Target, a glutaredoxin family protein from Bacillaceae: MEQVTLFTITSCIDCYKMKQHLKVRNIPFVEVNVMEQPERLKDLIKVAGECQVPFLLKGKEVLFLEDLS

Starting nanobody: QVQLVESGGGLVQAGGSLRLSCAASGSVSGYIEYGWYRQAPGKQRELVATILIGDLTYYADSVKGRFTISRDNAKNTVYLQMNSLKPEDTAVYYCRHYILIGGHPEPYWGQGTQVTVSS

Modelled complex:
Amino acid sequence: MEQVTLFTITSCIDCYKMKQHLKVRNIPFVEVNVMEQPERLKDLIKVAGECQVPFLLKGKEVLFLEDLS
Amino acid sequence: QVQLVESGGGLVQAGGSLRLSCAASGSVSGYIEYGWYRQAPGKQRELVATILIGDLTYYADSVKGRFTISRDNAKNTVYLQMNSLKPEDTAVYYCRHYILIGGHPEPYWGQGTQVTVSS
């Protein structure tokens, strides 16, 4: 089963809110903070075209919060 | 409102060098990332180089070893030193400042500068 990945940065309020949304909906996810794992920035840019957070990915597919109901 | 001013583009022969600069207006804090992107005709915009806070860098494989990103903290300016230029480096180069404002990540883009590498 493909894993949900949430890309974040430190001190990002929007990222915190996204984490709370996922937790309330009981959606398991792995957080990738690009300041802590800068090598993962290429994965984010490949699908988003830029450094953009918060950003949800399932496998290679971009997800939005409304898609996870 | 953050405004970005790009400079340093132009026409250069293959094997040559150019240095791009991108300065932000005023005093700005909360920087997350500076980036250089490029878009060649008929292609999608692609990342060239990025520098995160803490001076961690990442380069596209196509430019690794030839391009160097750097910044001047006092001037809110990011640079791209481009050496050993090839015709395939021809593109419009865009700088991007990604800034955390009140906890909200906000992107700011320059208008782009043309780099043309002749054979």

Structures and outcomes alike are computed here: each effect comes from a structure prediction model's scoring of the interface, and no experiment has confirmed any of them. Residues are numbered sequentially along each chain shown.

## Trial 1: I53E + Y58L + G103S

The parent is the starting nanobody. Two of the changes fall in its CDR2, where I53 lies against the target's M35 and Y58 against the target's K42. The third is in CDR3, where G103 shares a backbone-to-backbone hydrogen bond with the target's I13. Together the changes are predicted to be severely damaging, and the parent is kept. The model finds no reliable placement for the variant, so no new contacts can be read. A likely contributor is the negative charge of E53, set where an apolar side chain had met M35, though three changes share the result.

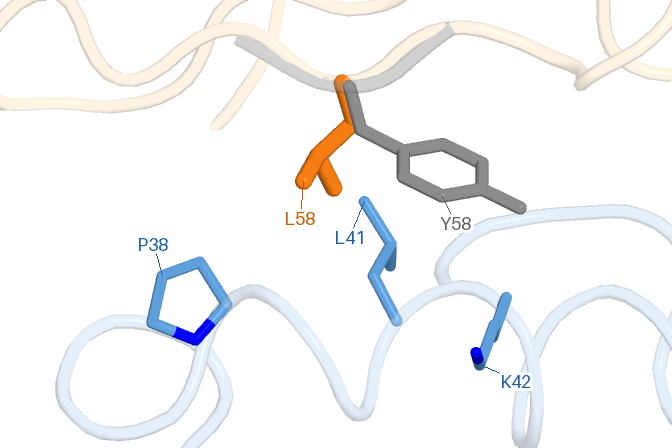
Y58L laid onto the parent's pose, with the old side chain in gray, the new one in orange and target residues P38, L41 and K42 in blue. Throughout, dashed lines are the polar contacts of just the one model drawn; some don't hold up in repeat predictions, and the text doesn't count them.

## Trial 2: T50P + G103L + P105A

In the same parent, T50 of CDR2 only just reaches the target's L41. In CDR3, G103 holds its backbone hydrogen bond to I13, and P105 rests against the target's C12, D14 and V53. Predicted affinity falls steeply, and the parent stands. Again no dependable pose emerges. The bulk of leucine may be hard to fit at 103, where glycine sits close to the target, but the trial does not separate it from the other two changes.

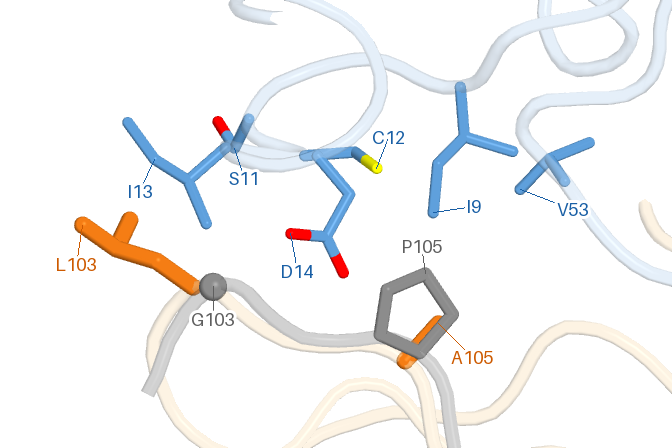
G103L and P105A beside target residues I9, S11, C12, I13, D14 and V53.

## Trial 3: L56V + Y98I

L56 in CDR2 sits on the target's P38. Y98 in CDR3 covers C51 and Q52, and its side chain hydrogen-bonds to the backbone of V53. The modelled interaction becomes far weaker with both changes, so the parent is retained. The variant's position on the target is too uncertain to describe. Isoleucine has neither the ring nor the hydroxyl of tyrosine, which could account for much of the loss, although L56V may add to it.

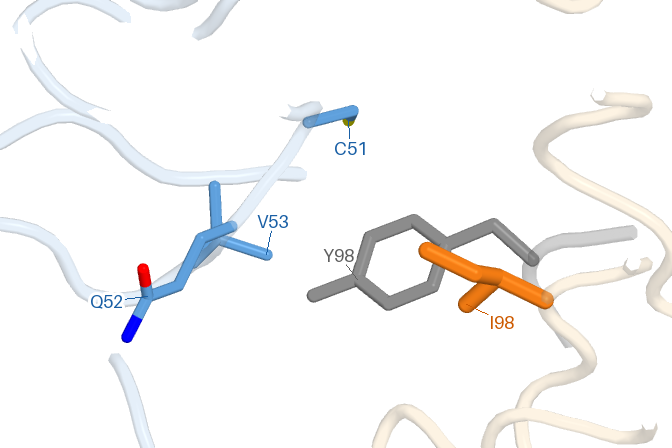
Y98I beside target residues C51, Q52 and V53.

## Trial 4: Y58I + L100D

Y58 contacts the target's K42, while L100 in CDR3 lies against S11 and C12. This pair is predicted to bind much more weakly than the parent, which remains in place. The model does not commit to a binding pose. Aspartate puts a charge where an apolar leucine had made contact, a plausible cost, but Y58I changes at the same time.

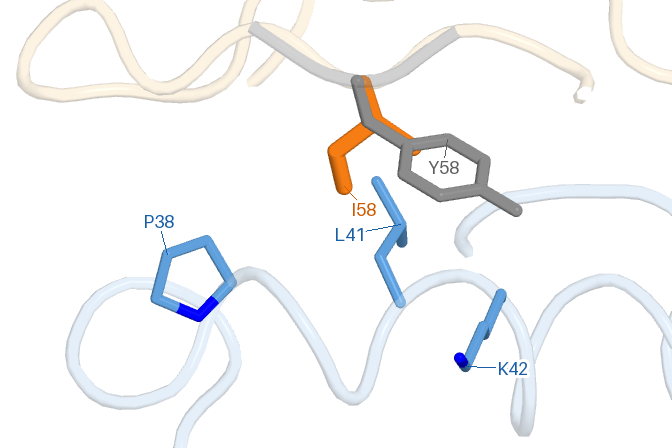
Y58I laid onto the parent's pose, near target residues P38, L41 and K42.

## Trial 5: G30N + T57L

G30 in CDR1 and T57 in CDR2 both lack a steady contact with the target. Changing them is predicted to be advantageous, and the double variant becomes the new parent. N30 still touches nothing, and L57 only grazes the target's K42. Elsewhere, L52 gains contact with I45, while Y58 loses K42 and R96 loses its packing against E50. These contacts do not explain the gain, and neither change can be given sole credit.

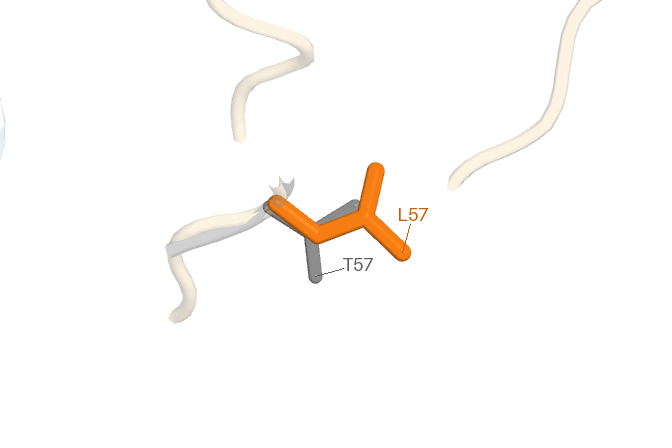
T57L, with the old binder laid onto the new pose and no target residue close enough to be drawn.

## Trial 6: G54N + G103S

In the new parent, G54 in CDR2 makes slight contact with the target's P38, and G103 keeps its backbone hydrogen bond to I13. The two changes are predicted to be strongly damaging, and the parent is unchanged. N54 shifts its faint contact to M35. S103 preserves the hydrogen bond and also packs against I13. The contacts alone therefore do not explain the drop; one possibility is that even serine's small side chain is unwelcome at 103.

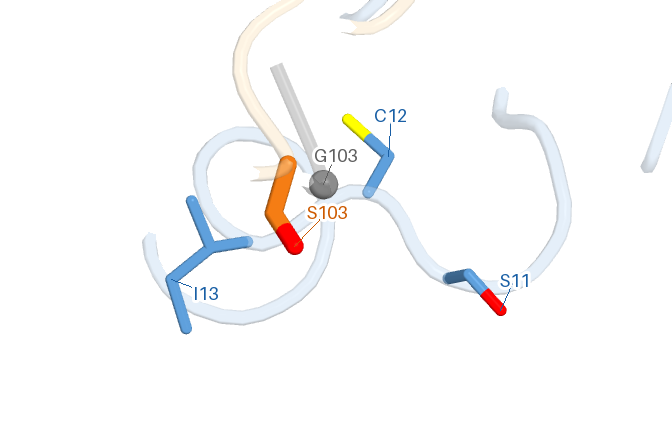
G103S beside target residues S11, C12 and I13.

## Trial 7: E33D + P105G + E106S

E33 in CDR1 meets the target's C51, P105 lies on C12 and V53, and E106 has no steady contact. With all three changed, the design is predicted to bind more tightly, and it replaces the parent. D33 stays on C51, G105 only skims D14, and S106 remains free of the target. L52 moves from I45 to K42, I53 exchanges M35 for V34 and P38, and the salt bridge from R96 to E50 disappears. Nothing in this list clearly accounts for the gain, which belongs to the three changes jointly.

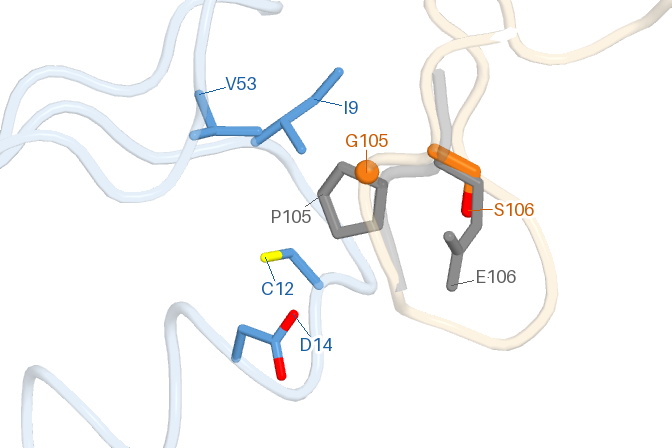
P105G and E106S near target residues I9, C12, D14 and V53.

## Trial 8: I53F + Y98V + G102M

I53 now touches the target's V34, P38 and L41. Y98 covers C51 and Q52 and hydrogen-bonds to the backbone of V53, and G102 in CDR3 comes just within reach of I13. Predicted affinity falls heavily, and the parent is kept. No trustworthy pose results. Valine, like isoleucine before it, lacks tyrosine's ring and hydroxyl, which may matter here, though the other two changes could also contribute.

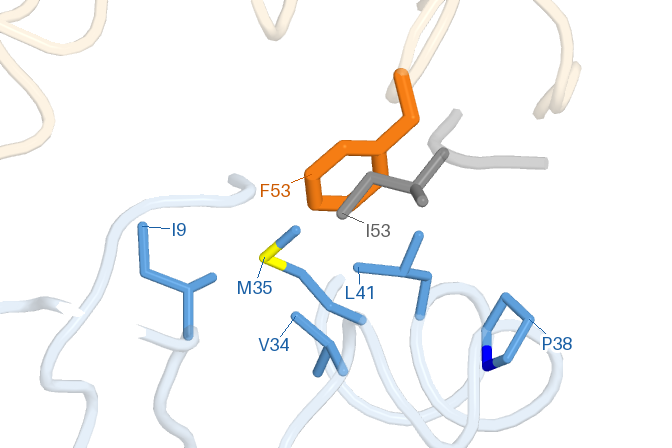
I53F beside target residues I9, V34, M35, P38 and L41.

## Trial 9: L56R + Y58M

L56 packs against the target's P38 and E39, and Y58 against K42 and I45. The pair is predicted to be highly damaging, so the parent carries on. R56 keeps P38 but loses E39, whereas M58 holds both earlier contacts and adds L41. L52 trades K42 for P38, I53 trades V34 and P38 for M35, and R96 regains its salt bridge with E50. Contact gains evidently do not rescue the design. Methionine's lack of a ring and hydroxyl is one possible reason.

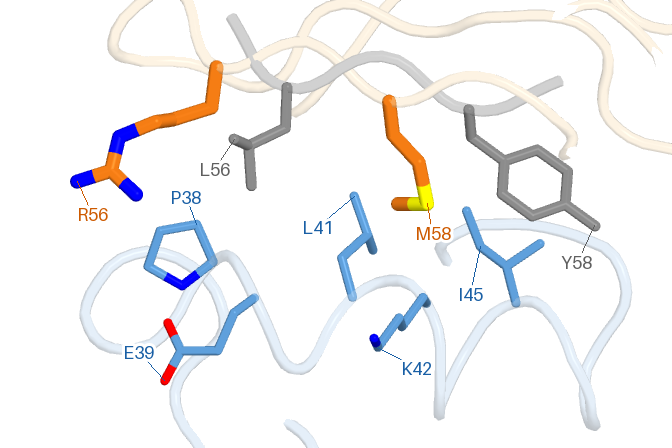
Y58M and L56R beside target residues P38, E39, L41, K42 and I45.

## Trial 10: I32F + Y58W + Y98K

I32 in CDR1 lies against the target's I9 and L41, Y58 against K42 and I45, and Y98 against C51 and Q52, with its hydrogen bond to the V53 backbone. The modelled interaction weakens greatly, and the parent is not replaced. The complex cannot be placed with confidence. Lysine swaps an aromatic side chain for a flexible, charged one at 98, a probable handicap, but the three effects remain entangled.

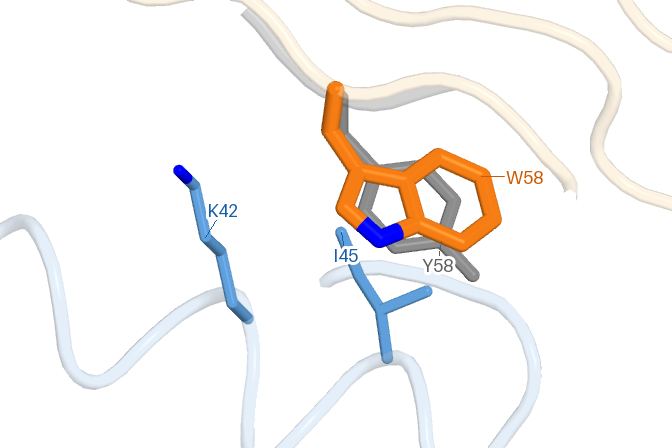
Y58W laid onto the parent's pose, near target residues K42 and I45.

## Trial 11: Y34L + I99L

Neither Y34 in CDR1 nor I99 in CDR3 has a steady contact with the target. The double change is predicted to be advantageous and is carried forward as the parent. L34 and L99 do not touch the target either, so any benefit is presumably indirect, and the contacts do not show how it arises or which leucine matters more.

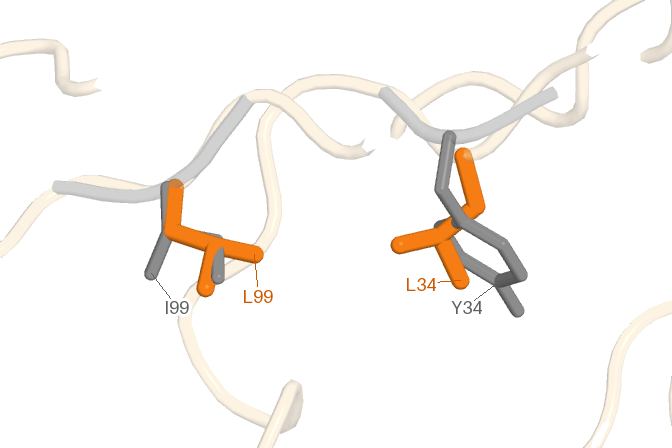
Y34L and I99L, with no target residue close enough to be drawn.

## Trial 12: L56D + L100R + G103S

L56 sits on the target's P38 and E39, L100 on I9, S11 and C12, and G103 pairs with I13 through the backbone. The triple variant is predicted to bind more weakly, by a clear margin, and the parent stays. D56 forms a salt bridge with K42, R100 keeps I9 but exchanges S11 and C12 for M35, and S103 retains its hydrogen bond while packing on I13. The backbone of L57 also hydrogen-bonds to K42, Y98 gains packing on V53, and I53 loses L41. Arginine's size and charge may suit the leucine site poorly, and the new salt bridge does not make up the difference.

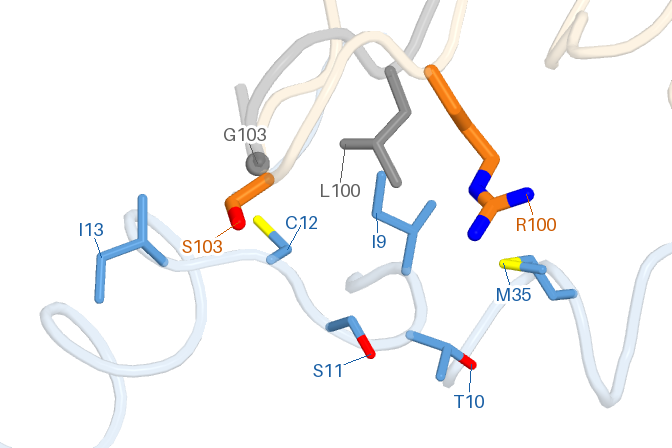
L100R and G103S beside target residues I9, T10, S11, C12, I13 and M35.

## Trial 13: D33N + L57D

D33 packs against the target's C51, and L57 only brushes K42. Predicted affinity drops sharply, leaving the parent as it was. The model offers no settled pose. Asparagine is close to aspartate in size but carries no charge, so the negative charge at 33 may be valuable; L57D, however, could share the blame.

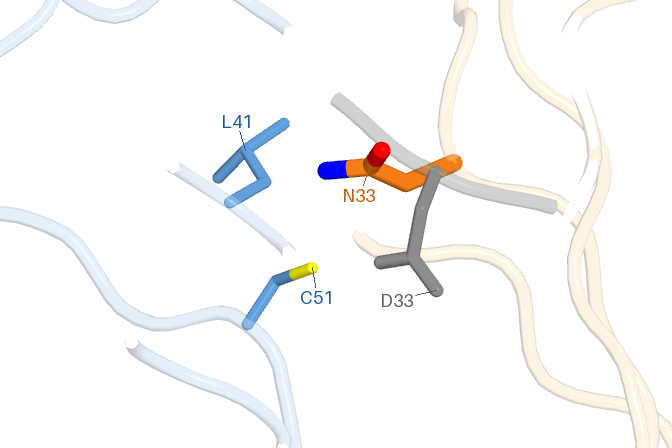
D33N laid onto the parent's pose, near target residues L41 and C51.

## Trial 14: D33L + L52W + G105D

D33 contacts the target's C51, L52 in CDR2 contacts L41 and K42, and G105 lightly meets D14. The combination is predicted to be severely damaging, and the parent persists. Its pose is unresolved. Tryptophan is much larger than leucine and may not fit at 52, but no single change can be isolated.

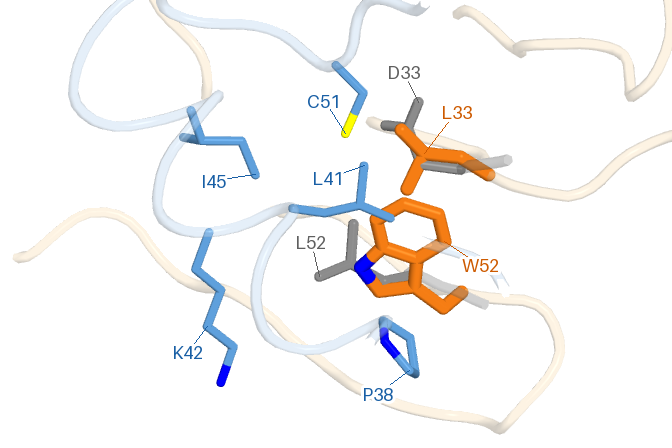
L52W and D33L laid onto the parent's pose, near target residues P38, L41, K42, I45 and C51.

## Trial 15: L100M + G105D

L100 rests on the target's I9, S11 and C12, with G105 at the edge of D14. Both changed, the design is predicted to bind far more weakly, and the parent is retained. No firm placement is available. D105 would bring a negative charge towards the target's own D14, so repulsion is a reasonable suspicion, while the effect of L100M remains unclear.

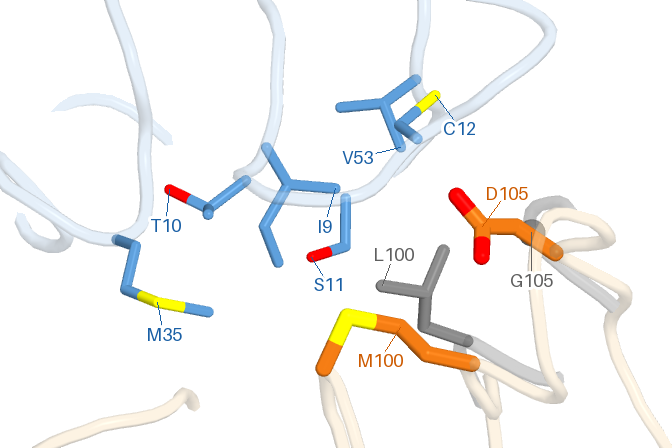
L100M and G105D laid onto the parent's pose, near target residues I9, T10, S11, C12, M35 and V53.

## Trial 16: R96L + H104L

R96 in CDR3 forms a salt bridge with the target's E50, and its side chain hydrogen-bonds to the backbone of C51. H104 packs on I13 and D14 and hydrogen-bonds to D14. The modelled interaction becomes much weaker, and the parent holds. The variant has no well-defined pose. Leucine's side chain can form neither salt bridges nor hydrogen bonds, so the loss of polar partners is the likely cause, with the two positions' shares unknown.

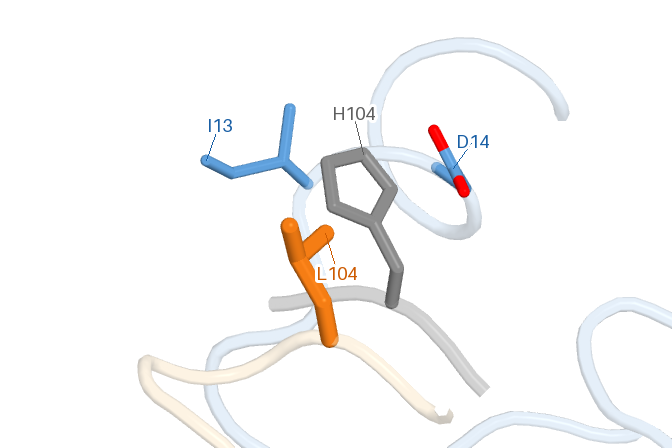
H104L beside target residues I13 and D14.

## Trial 17: L52V + Y58L

L52 touches the target's L41 and K42, and Y58 now touches I45. The pair is predicted to be strongly damaging, and the parent is kept. V52 retains L41 but loses K42, while L58 leaves I45 for L41. I53 trades L41 for M35, I32 loses L41, and D33 loses C51. Valine's shorter side chain may explain the lost contact with K42, but not necessarily the whole decline.

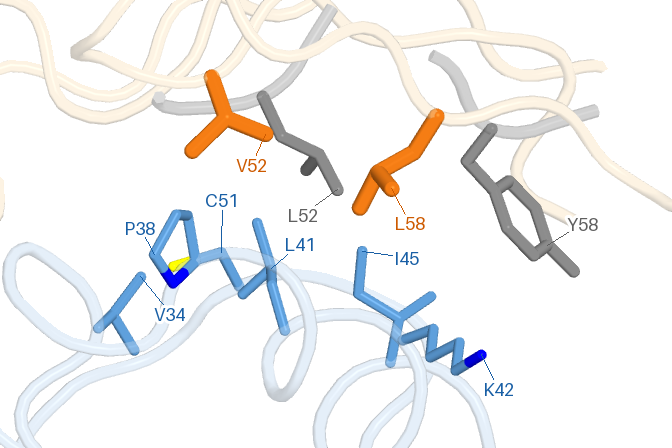
L52V and Y58L beside target residues V34, P38, L41, K42, I45 and C51.

## Trial 18: D33V + L56Y + Y58W

D33 lies on the target's C51, L56 on P38 and E39, and Y58 on I45. Predicted affinity falls by a large amount, and the parent remains. V33 still meets C51, Y56 keeps P38 without E39, and W58 keeps I45. I53 moves from L41 to M35, I32 loses L41, and L52 loses K42. Since V33 preserves the contact but not the charge, the missing charge is one candidate among three changes.

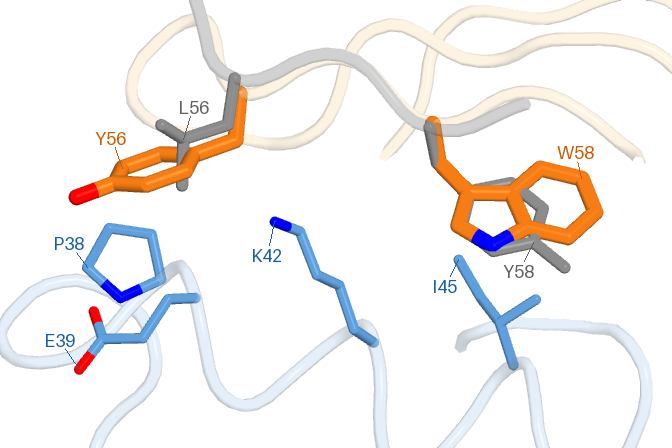
L56Y and Y58W beside target residues P38, E39, K42 and I45.

## Trial 19: L52Y + L56A

L52 contacts the target's L41 and K42, and L56 contacts P38 and E39. The two changes are predicted to bind much more weakly, and the parent is not displaced. Y52 holds L41, gains V34 and loses K42, while A56 only grazes P38. I53 again exchanges L41 for M35, and both I32 and D33 lose their contacts with L41 and C51. Alanine is probably too small to fill leucine's place at 56, though L52Y may be equally costly.

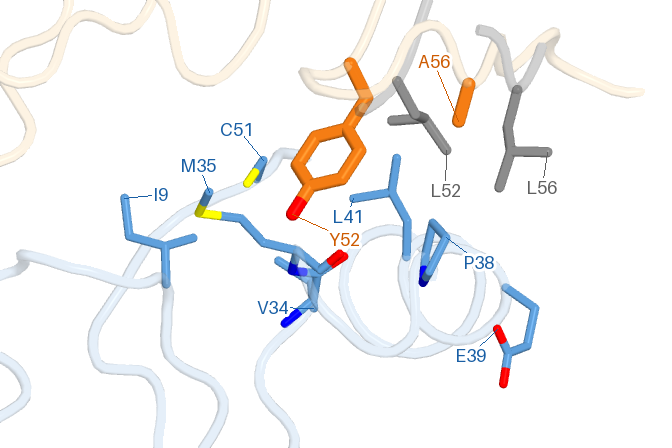
L52Y and L56A beside target residues I9, V34, M35, P38, E39, L41 and C51.

## The best design

The best design overall is the parent established in trial 11. It combines G30N, E33D, Y34L, T57L, I99L, P105G and E106S, and is predicted to bind far more tightly than the starting nanobody.

Final nanobody: QVQLVESGGGLVQAGGSLRLSCAASGSVSNYIDLGWYRQAPGKQRELVATILIGDLLYYADSVKGRFTISRDNAKNTVYLQMNSLKPEDTAVYYCRHYLLIGGHGSPYWGQGTQVTVSS

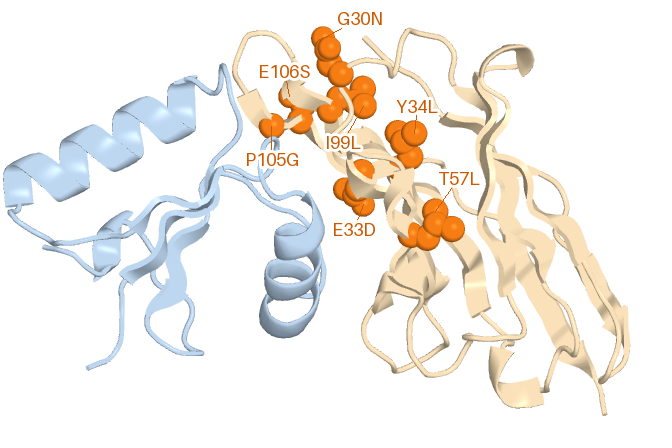
The whole final complex, with the target in pale blue, the binder in pale orange and the side chains that differ from the start as orange spheres.

## What this target wants from a binder

The predictions favor an apolar patch from CDR1 and CDR2 against the target's I9, P38 and L41. I32, L52, I53 and L56 supply it, and every replacement tried at these positions belongs to a weaker design, whether larger, smaller or charged. Y58, beside I45, is best left as tyrosine: leucine, isoleucine, methionine and tryptophan all appear only in losing combinations.

In CDR3, the predictions favor tyrosine at 98, next to C51, Q52 and the V53 backbone, and leucine at 100, against I9, S11 and C12. Polar partners suit the charged parts of the target: R96 for E50 and H104 for D14, though these two were tested only together. An acid at 33, near C51, also looks worth keeping, with aspartate present in the best design and uncharged substitutes only in weaker ones.

Glycine is the safer choice at 103, since serine and leucine occur only in losing designs, even where the backbone hydrogen bond to I13 survives. At 105, glycine belongs to a favored combination, while aspartate, near the target's D14, is best avoided. Because changes always came in groups, each of these preferences is provisional. The gains themselves came largely from positions with little or no target contact, so residues outside the direct interface also deserve attention.